User: The target is bacterial 6-carboxy-5,6,7,8-tetrahydropterin synthase: MFIISVKIEFSAAHRIKGYKGNCSQFHGHNYKVEVNVKADEVNKIGMCVDFRKLSKISKNVISYLDHKNLNDVPLFKKNNPTAESIAKFIYEKIKQQLKGALSLYSVKVWETDKYAVTYSENKVNSEE

The starting nanobody, numbered sequentially along its chain, is: QVQLQESGGGLVQAGSSLRLACAATGSIFGLDNMGWYRQAPGKQRGMVAIIFSDGQAAYADSVKGRFTISRDNAKNTVYLQMNSLKPEDTATYYCHARKRLSPYSPFGYADYWGQGTQVTVSS

Here is the predicted structure of the unmutated complex.
């Protein structure tokens, strides 16, 4: 099994509403995004995937978020634009555009150099 | 179609202040947000501050409390007041503007960049 990765970046602003409707300060982030696909086989020239195609799809998806106030993006008008919801949004949109051509493994979003969230649909059904 | 001209960069000592300006000219109808980005040698270009058409401003953590972005809509000019400058702020500073291509079209934006102005902060 191979995991193939591309990294992309975008910059956006957001605020987070608290429990009682209180908002955090309006804040900007330079997000880093890692898109991971799973491949079990290589093609006739020994390659699992064309990185250019994966990168193009990924960049198209993050262009929806780049240079924006995320609170004005329709998905985030009712849901806080947290690193978690951003990662899920990116994952779902890339999966749609792949249309099963590649097995999307995970999307990791770095909100800062120290904090990241990974989203995957690989379900862990058990307790430990 | 939109032209961005930066000014105000230079060499200063740590603790000093600078004010950058970016004037937008040309086909400026439909400008939405404007902002400042910076790139140090060997690093990726990163957002410093964004100001939206409604006057809301957002800052990167590294500059919050020290830098202030403002916008003069009459002159289509954005400013970056940089106080308490540190050697880590040394970079080429780029003005950015985003223009909505049409309110009647499906999604579409154009991004415009200035040529950059050098800010160097010596210890």
């Amino acid at each position: 099994m191979f995991i193939i990765s591309v990294k992309i970046e975008f910059s956006a602003a957001h605020r987070i509403k608290g429990y009682k409707g209180n908002c955090s300060q309006f804040h900007g982030h330079n997000y880093k995004v890692e898109v991971n696909v799973k491949a079990d086989e290589v093609n006739k020239i020994g390659m699992c995937v064309d990185f250019r195609k994966l990168s193009k799809i990924s960049k198209n998806v993050i262009s929806y978020l780049d240079h924006k106030n995320l609170n004005d993006v329709p998905l985030f008008k009712k849901n806080n634009p947290t690193a978690e919801s951003i990662a899920k949004f990116i994952y779902e949109k890339i999966k749609q555009q792949l249309k099963g051509a590649l097995s999307l493994y995970s999307v990791k979003v770095w909100e800062t150099d120290k904090y990241a969230v990974t989203y995957s649909e690989n379900k862990v059904n058990s307790e430990e | 179609q939109v032209q961005l001209q930066e000014s105000g960069g230079g060499l200063v000592q740590a603790g000093s202040s600078l004010r950058l300006a970016c004037a937008a000219t040309g086909s400026i109808f439909g400008l939405d947000n404007m902002g400042w980005y910076r790139q140090a040698p060997g690093k990726q270009r990163g957002m410093v501050a964004i100001i939206f058409s409604d006057g809301q401003a957002a800052y990167a953590d590294s500059v919050k409390g020290r830098f202030t972005i403002s916008r003069d809509n009459a002159k289509n000019t954005v400013y970056l007041q940089m106080n308490s400058l540190k050697p880590e702020d040394t970079a080429t500073y780029y003005c950015h503007a985003r223009k909505r291509l049409s309110p009647y079209s499906p999604f579409g934006y154009a991004d415009y960049w200035g040529q950059g102005t050098q800010v160097t902060v010596s210890s």

Reply: All structures here are models, so every effect on binding is a prediction.

User: What does N33I/A58L do?

Reply: It ranks far worse than the starting design, which remains the baseline. In the binder, CDR1's N33 hydrogen-bonds to the backbone of target H67, and CDR2's A58 sits against target A13, F26 and H27. Isoleucine's side chain cannot make that bond, and leucine may be too bulky, but the mutant has no reliable placement to confirm either idea.

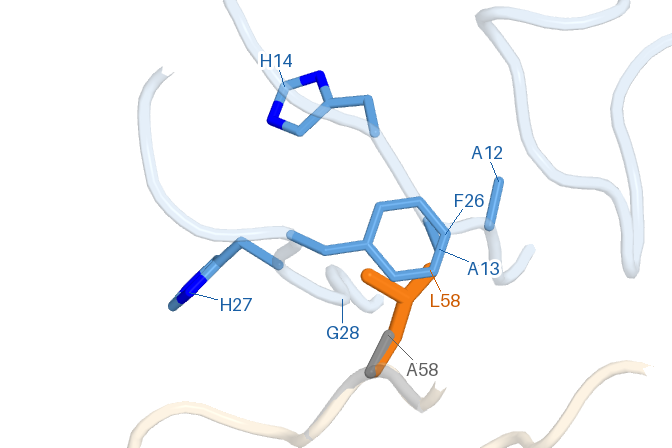
A58L is overlaid on the earlier pose near A13, F26 and H27, with the old side chain gray, the new one orange and target residues blue. Each close-up shows one of several predicted models, with close polar atoms joined by dashes; the discussion ignores those that don't recur across predictions.

User: What about F52T/R98N?

Reply: This mutant ranks better and becomes the baseline. In CDR2, the smaller T52 keeps contact with target F26 and N69 but gives up A13 and K68. In CDR3, R98 bonded to the backbone of target D66, whereas N98 bonds to that of H67. Binder D111 replaces N33 and Y37 as a hydrogen-bond partner of H67, and binder I50 meets target A12. Neither substitution can be credited alone.

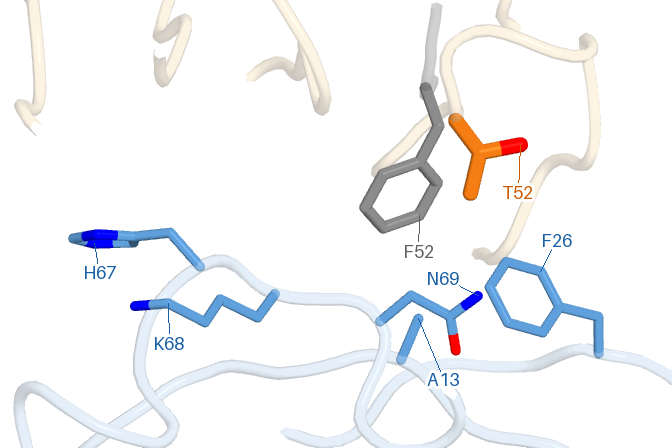
F52T is shown beside target A13, F26, K68 and N69.

User: And N98R/L101R?

Reply: The pair ranks far worse and is dropped. Arginine replaces the asparagine bonded to target H67, while CDR3's L101 had no stable contact to lose. No convincing pose emerges. Arginine did fit at 98 in the starting design, so size alone is an unlikely explanation.

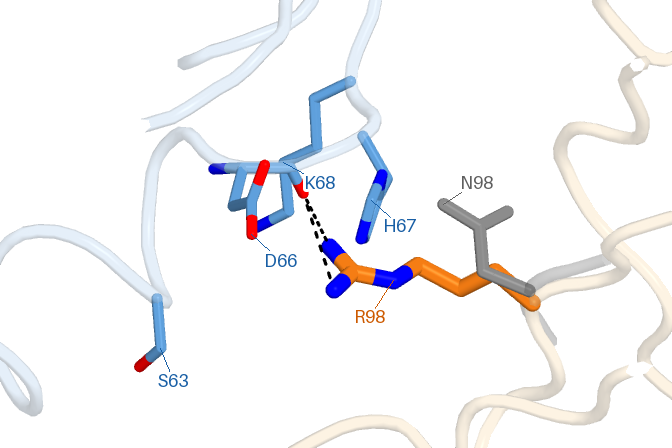
N98R is shown near target D66, H67 and K68.

User: How does N33D/T52F/A57P fare?

Reply: It ranks far worse, with no dependable pose. Binder N33 only grazed target H67, K68 and N69, and CDR2's A57 only grazed F26. Since F52 was accommodated earlier, the new charge or the backbone constraint of proline seems the likelier problem.

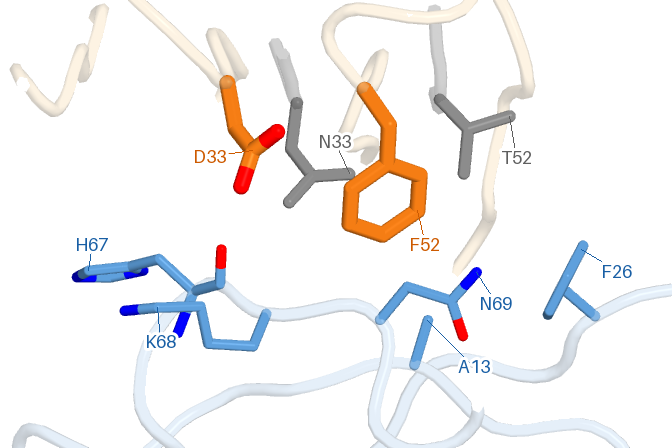
T52F and N33D are shown with target F26, H67, K68 and N69.

User: What happens with N33S/A58G?

Reply: This also ranks far worse. Serine shortens a lightly engaged side chain, and glycine removes the methyl group resting on target F26 and H27. The model finds no secure placement, leaving the cause open.

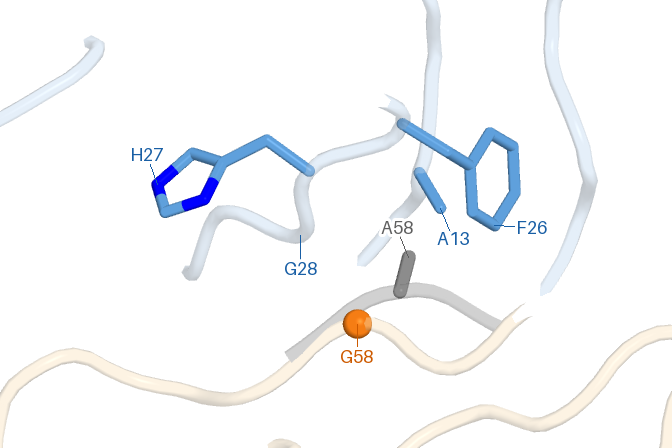
A58G is shown beside target F26, H27 and G28.

User: And Y59I/Y109D?

Reply: The mutant ranks worse, so the baseline stands. CDR2 position 59 touches the target only lightly either way. In CDR3, Y109 lay against target K68, but D109 makes no lasting contact despite its complementary charge, suggesting that the ring's surface is more useful here. Binder N98 and D111 also lose their hydrogen bonds to target H67.

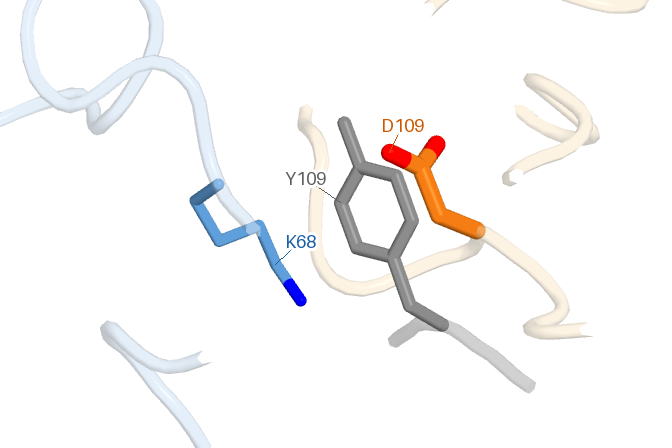
Y109D is shown with target K68.

User: What comes of A58L/Y109N?

Reply: It ranks far worse and cannot be placed with confidence. The substitutions remove the ring lying on target K68 and put a larger side chain beside F26 and H27. Leucine at 58 again accompanies an uncertain pose, which hints at crowding without isolating it.

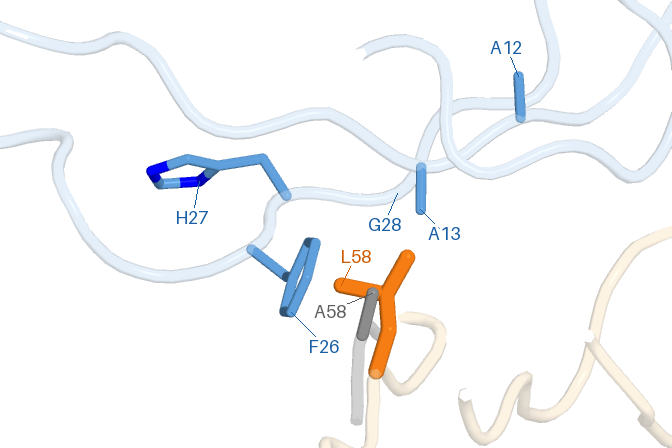
A58L is shown among target A13, F26, H27 and G28.

User: How about N33E/I50A?

Reply: Far worse is how this one ranks, again without a trustworthy pose. CDR2's I50 covered target A12 and A13, and alanine offers much less nonpolar surface. Glutamate adds length and charge near target H67. Either could be responsible.

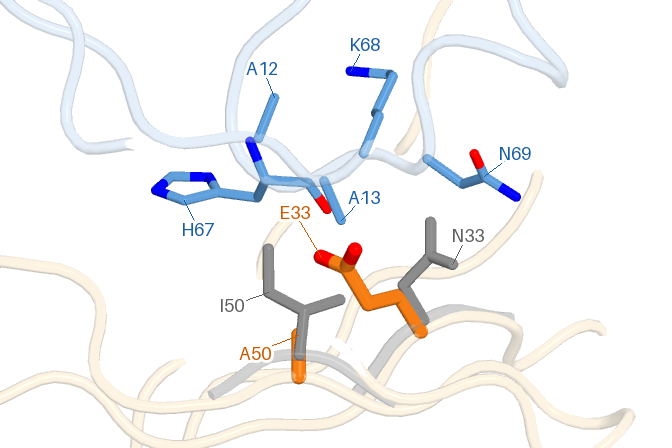
N33E and I50A are overlaid on the earlier pose near target A12, A13 and H67.

User: And D32N/N98R?

Reply: The combination ranks far worse, and its pose is unresolved. CDR1's D32 had no persistent contact, while N98 bonded to the backbone of target H67. With another N98R mutant faring poorly, asparagine appears preferable in this baseline, although both mutants carry a second substitution.

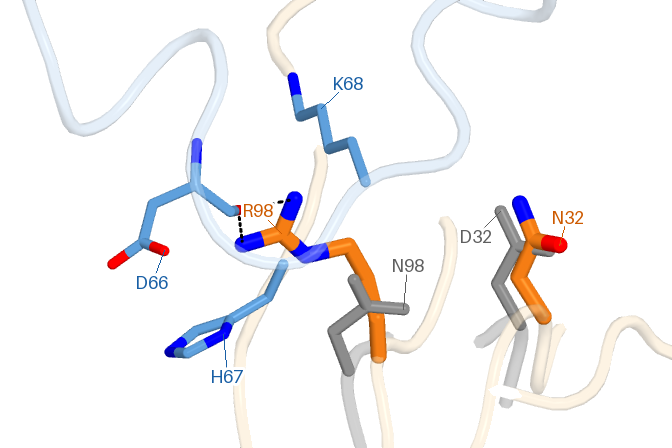
N98R and D32N are shown with target D66, H67 and K68.

User: What does A57L/F107Q do?

Reply: It ranks worse and is set aside. L57 skims target F26 just as alanine did. CDR3's F107 rested on target Y64 and P74, but glutamine keeps only Y64, perhaps because it lacks a broad nonpolar face. Binder D32 also approaches the like-charged target D72, and the I50 and D111 contacts disappear. New bonds from binder M47 and R100, to target S11 and D72, apparently do not compensate.

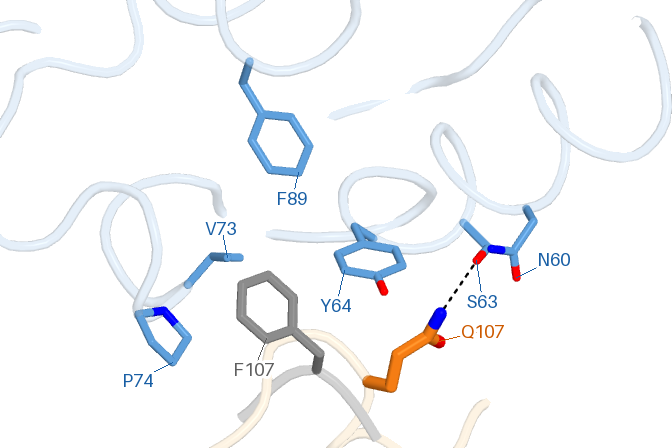
F107Q is shown near target Y64, V73, P74 and F89.

User: What about S105D/F107Y?

Reply: This ranks better, and both substitutions enter the baseline. Y107 preserves the aromatic contact with target Y64 and P74, while CDR3 position 105 has no stable contact before or after. The contacts do not explain the gain.

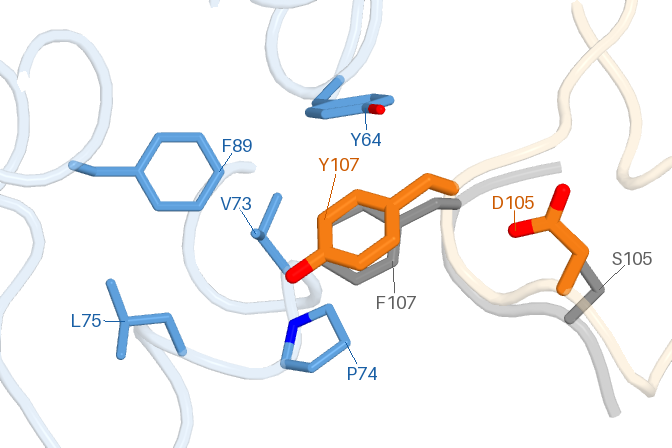
F107Y and S105D are shown with target Y64, P74 and F89.

User: And N33S/Y104D?

Reply: The mutant ranks far worse. S33 loses asparagine's light touch on target H67, K68 and N69, and CDR3 position 104 stays unengaged. Binder D111 loses its bond to H67, while the M47 backbone gains one to target S11. These small shifts hardly account for so large a drop.

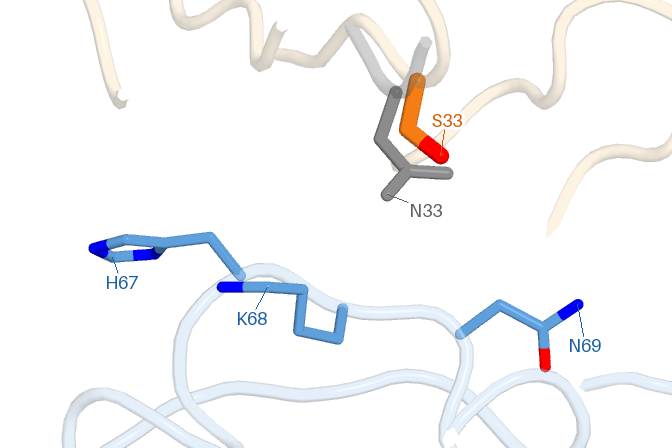
N33S is shown near target H67, K68 and N69.

User: How does N33S/T52F/A58G turn out?

Reply: It ranks better and is the new baseline. S33 now hydrogen-bonds to the backbone of target H67, and F52 adds target A13 and K68 to threonine's contacts with F26 and N69. G58 gives up alanine's packing. Binder Y37 regains its bond to H67 as D111 loses its own, and I50 shifts from target A12 to H67.

N33S/A58G fared poorly earlier, so the ring may supply the packing that glycine lacks. However, the baseline has also gained S105D/F107Y since then.

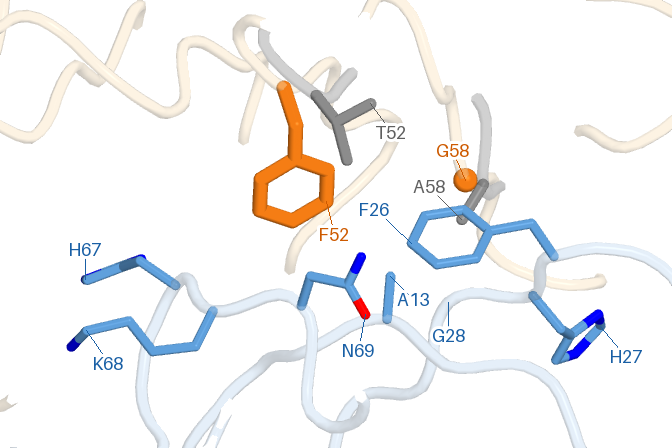
T52F and A58G are shown with target A13, F26, G28, K68 and N69.

User: What happens with S33K/Y59M?

Reply: That pair ranks far worse. K33 leans on target H67 without serine's hydrogen bond, and binder I50 moves from H67 to target A13. M59 loses the backbone-to-backbone bond that Y59 makes with target G28 in this baseline. Methionine has the same backbone groups, so a local shift is the likely cause of that loss.

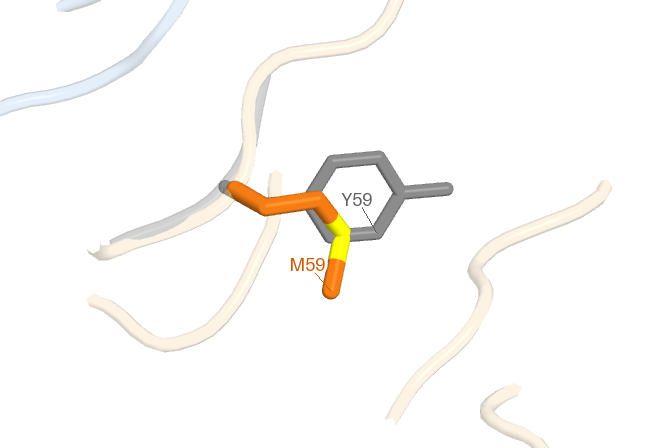
Y59M is shown, with no target residue close enough to draw.

User: And I50V/Q56W/Y59N?

Reply: It ranks worse and is not kept. The shorter V50 leaves target H67. In CDR2, W56 lies against target R15 and F26 but lacks glutamine's hydrogen bond to R15. N59 retains the backbone bond to target G28, so that bond does not require tyrosine. Elsewhere, binder S33 loses its bond to H67, F52 leaves target A13, and binder D54 nears the like-charged target D72.

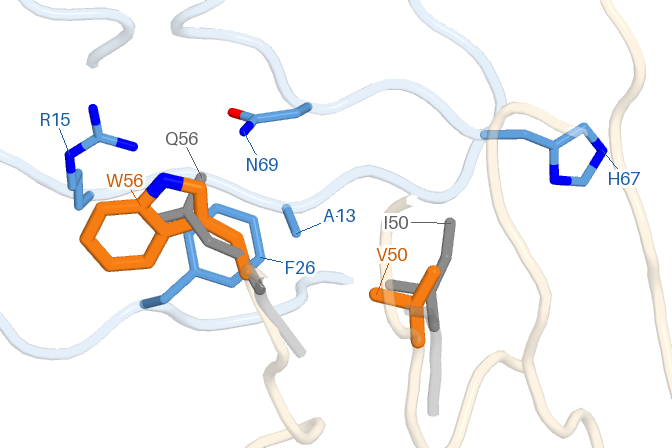
Q56W and I50V are shown near target A13, R15, F26 and H67.

User: What about I50F/A57V/Y107E?

Reply: This mutant ranks far worse, leaving the baseline unchanged. F50 touches more of the target, adding S11, A12 and A13 to H67, and V57 still only brushes F26. E107 keeps target Y64 but loses P74, as glutamine did. Binder Q56 and N98 lose their bonds to target R15 and H67, and D54 again approaches target D72. The larger ring may displace its neighbors, though its effect is not isolated.

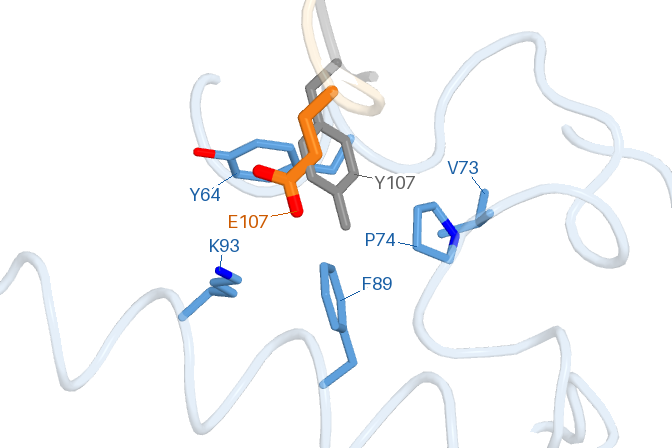
Y107E is shown near target Y64, P74, F89 and K93.

User: Which design is best overall, and what does this target want?

Reply: The best carries N33S/A58G/R98N/S105D/F107Y, with F52 restored. It ranks far better than the start, and its predicted interface is moderately confident.

Its sequence is: QVQLQESGGGLVQAGSSLRLACAATGSIFGLDSMGWYRQAPGKQRGMVAIIFSDGQAGYADSVKGRFTISRDNAKNTVYLQMNSLKPEDTATYYCHANKRLSPYDPYGYADYWGQGTQVTVSS

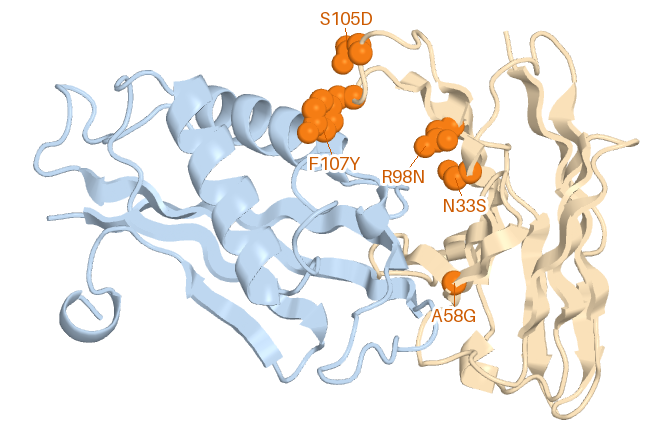
The final complex shows the target in pale blue, the binder in pale orange and side chains that differ from the start as orange spheres.

The predictions favor surrounding target H67. Short polar side chains at binder positions 33 and 98 bond to its backbone, framework Y37 adds a hydrogen bond, and I50, H96 and W113 pack against it.

They also favor aromatic rings at binder 107, over target Y64 and P74, and at 109, against K68. Position 52 covers target F26 and N69, with phenylalanine in the best design, though threonine also serves. A small residue suits 58, and Q56 supplies a polar partner for target R15. The Y59 backbone pairs with target G28, while framework M47 contacts target S11, G28, H29 and N30.

The models argue against charge at 33, leucine at 58, replacing I50, swapping the rings at 107 or 109 for non-aromatic polar side chains, and bringing acidic residues near target D72. Because every mutant combines substitutions, these preferences are inferences that depend on the surrounding sequence.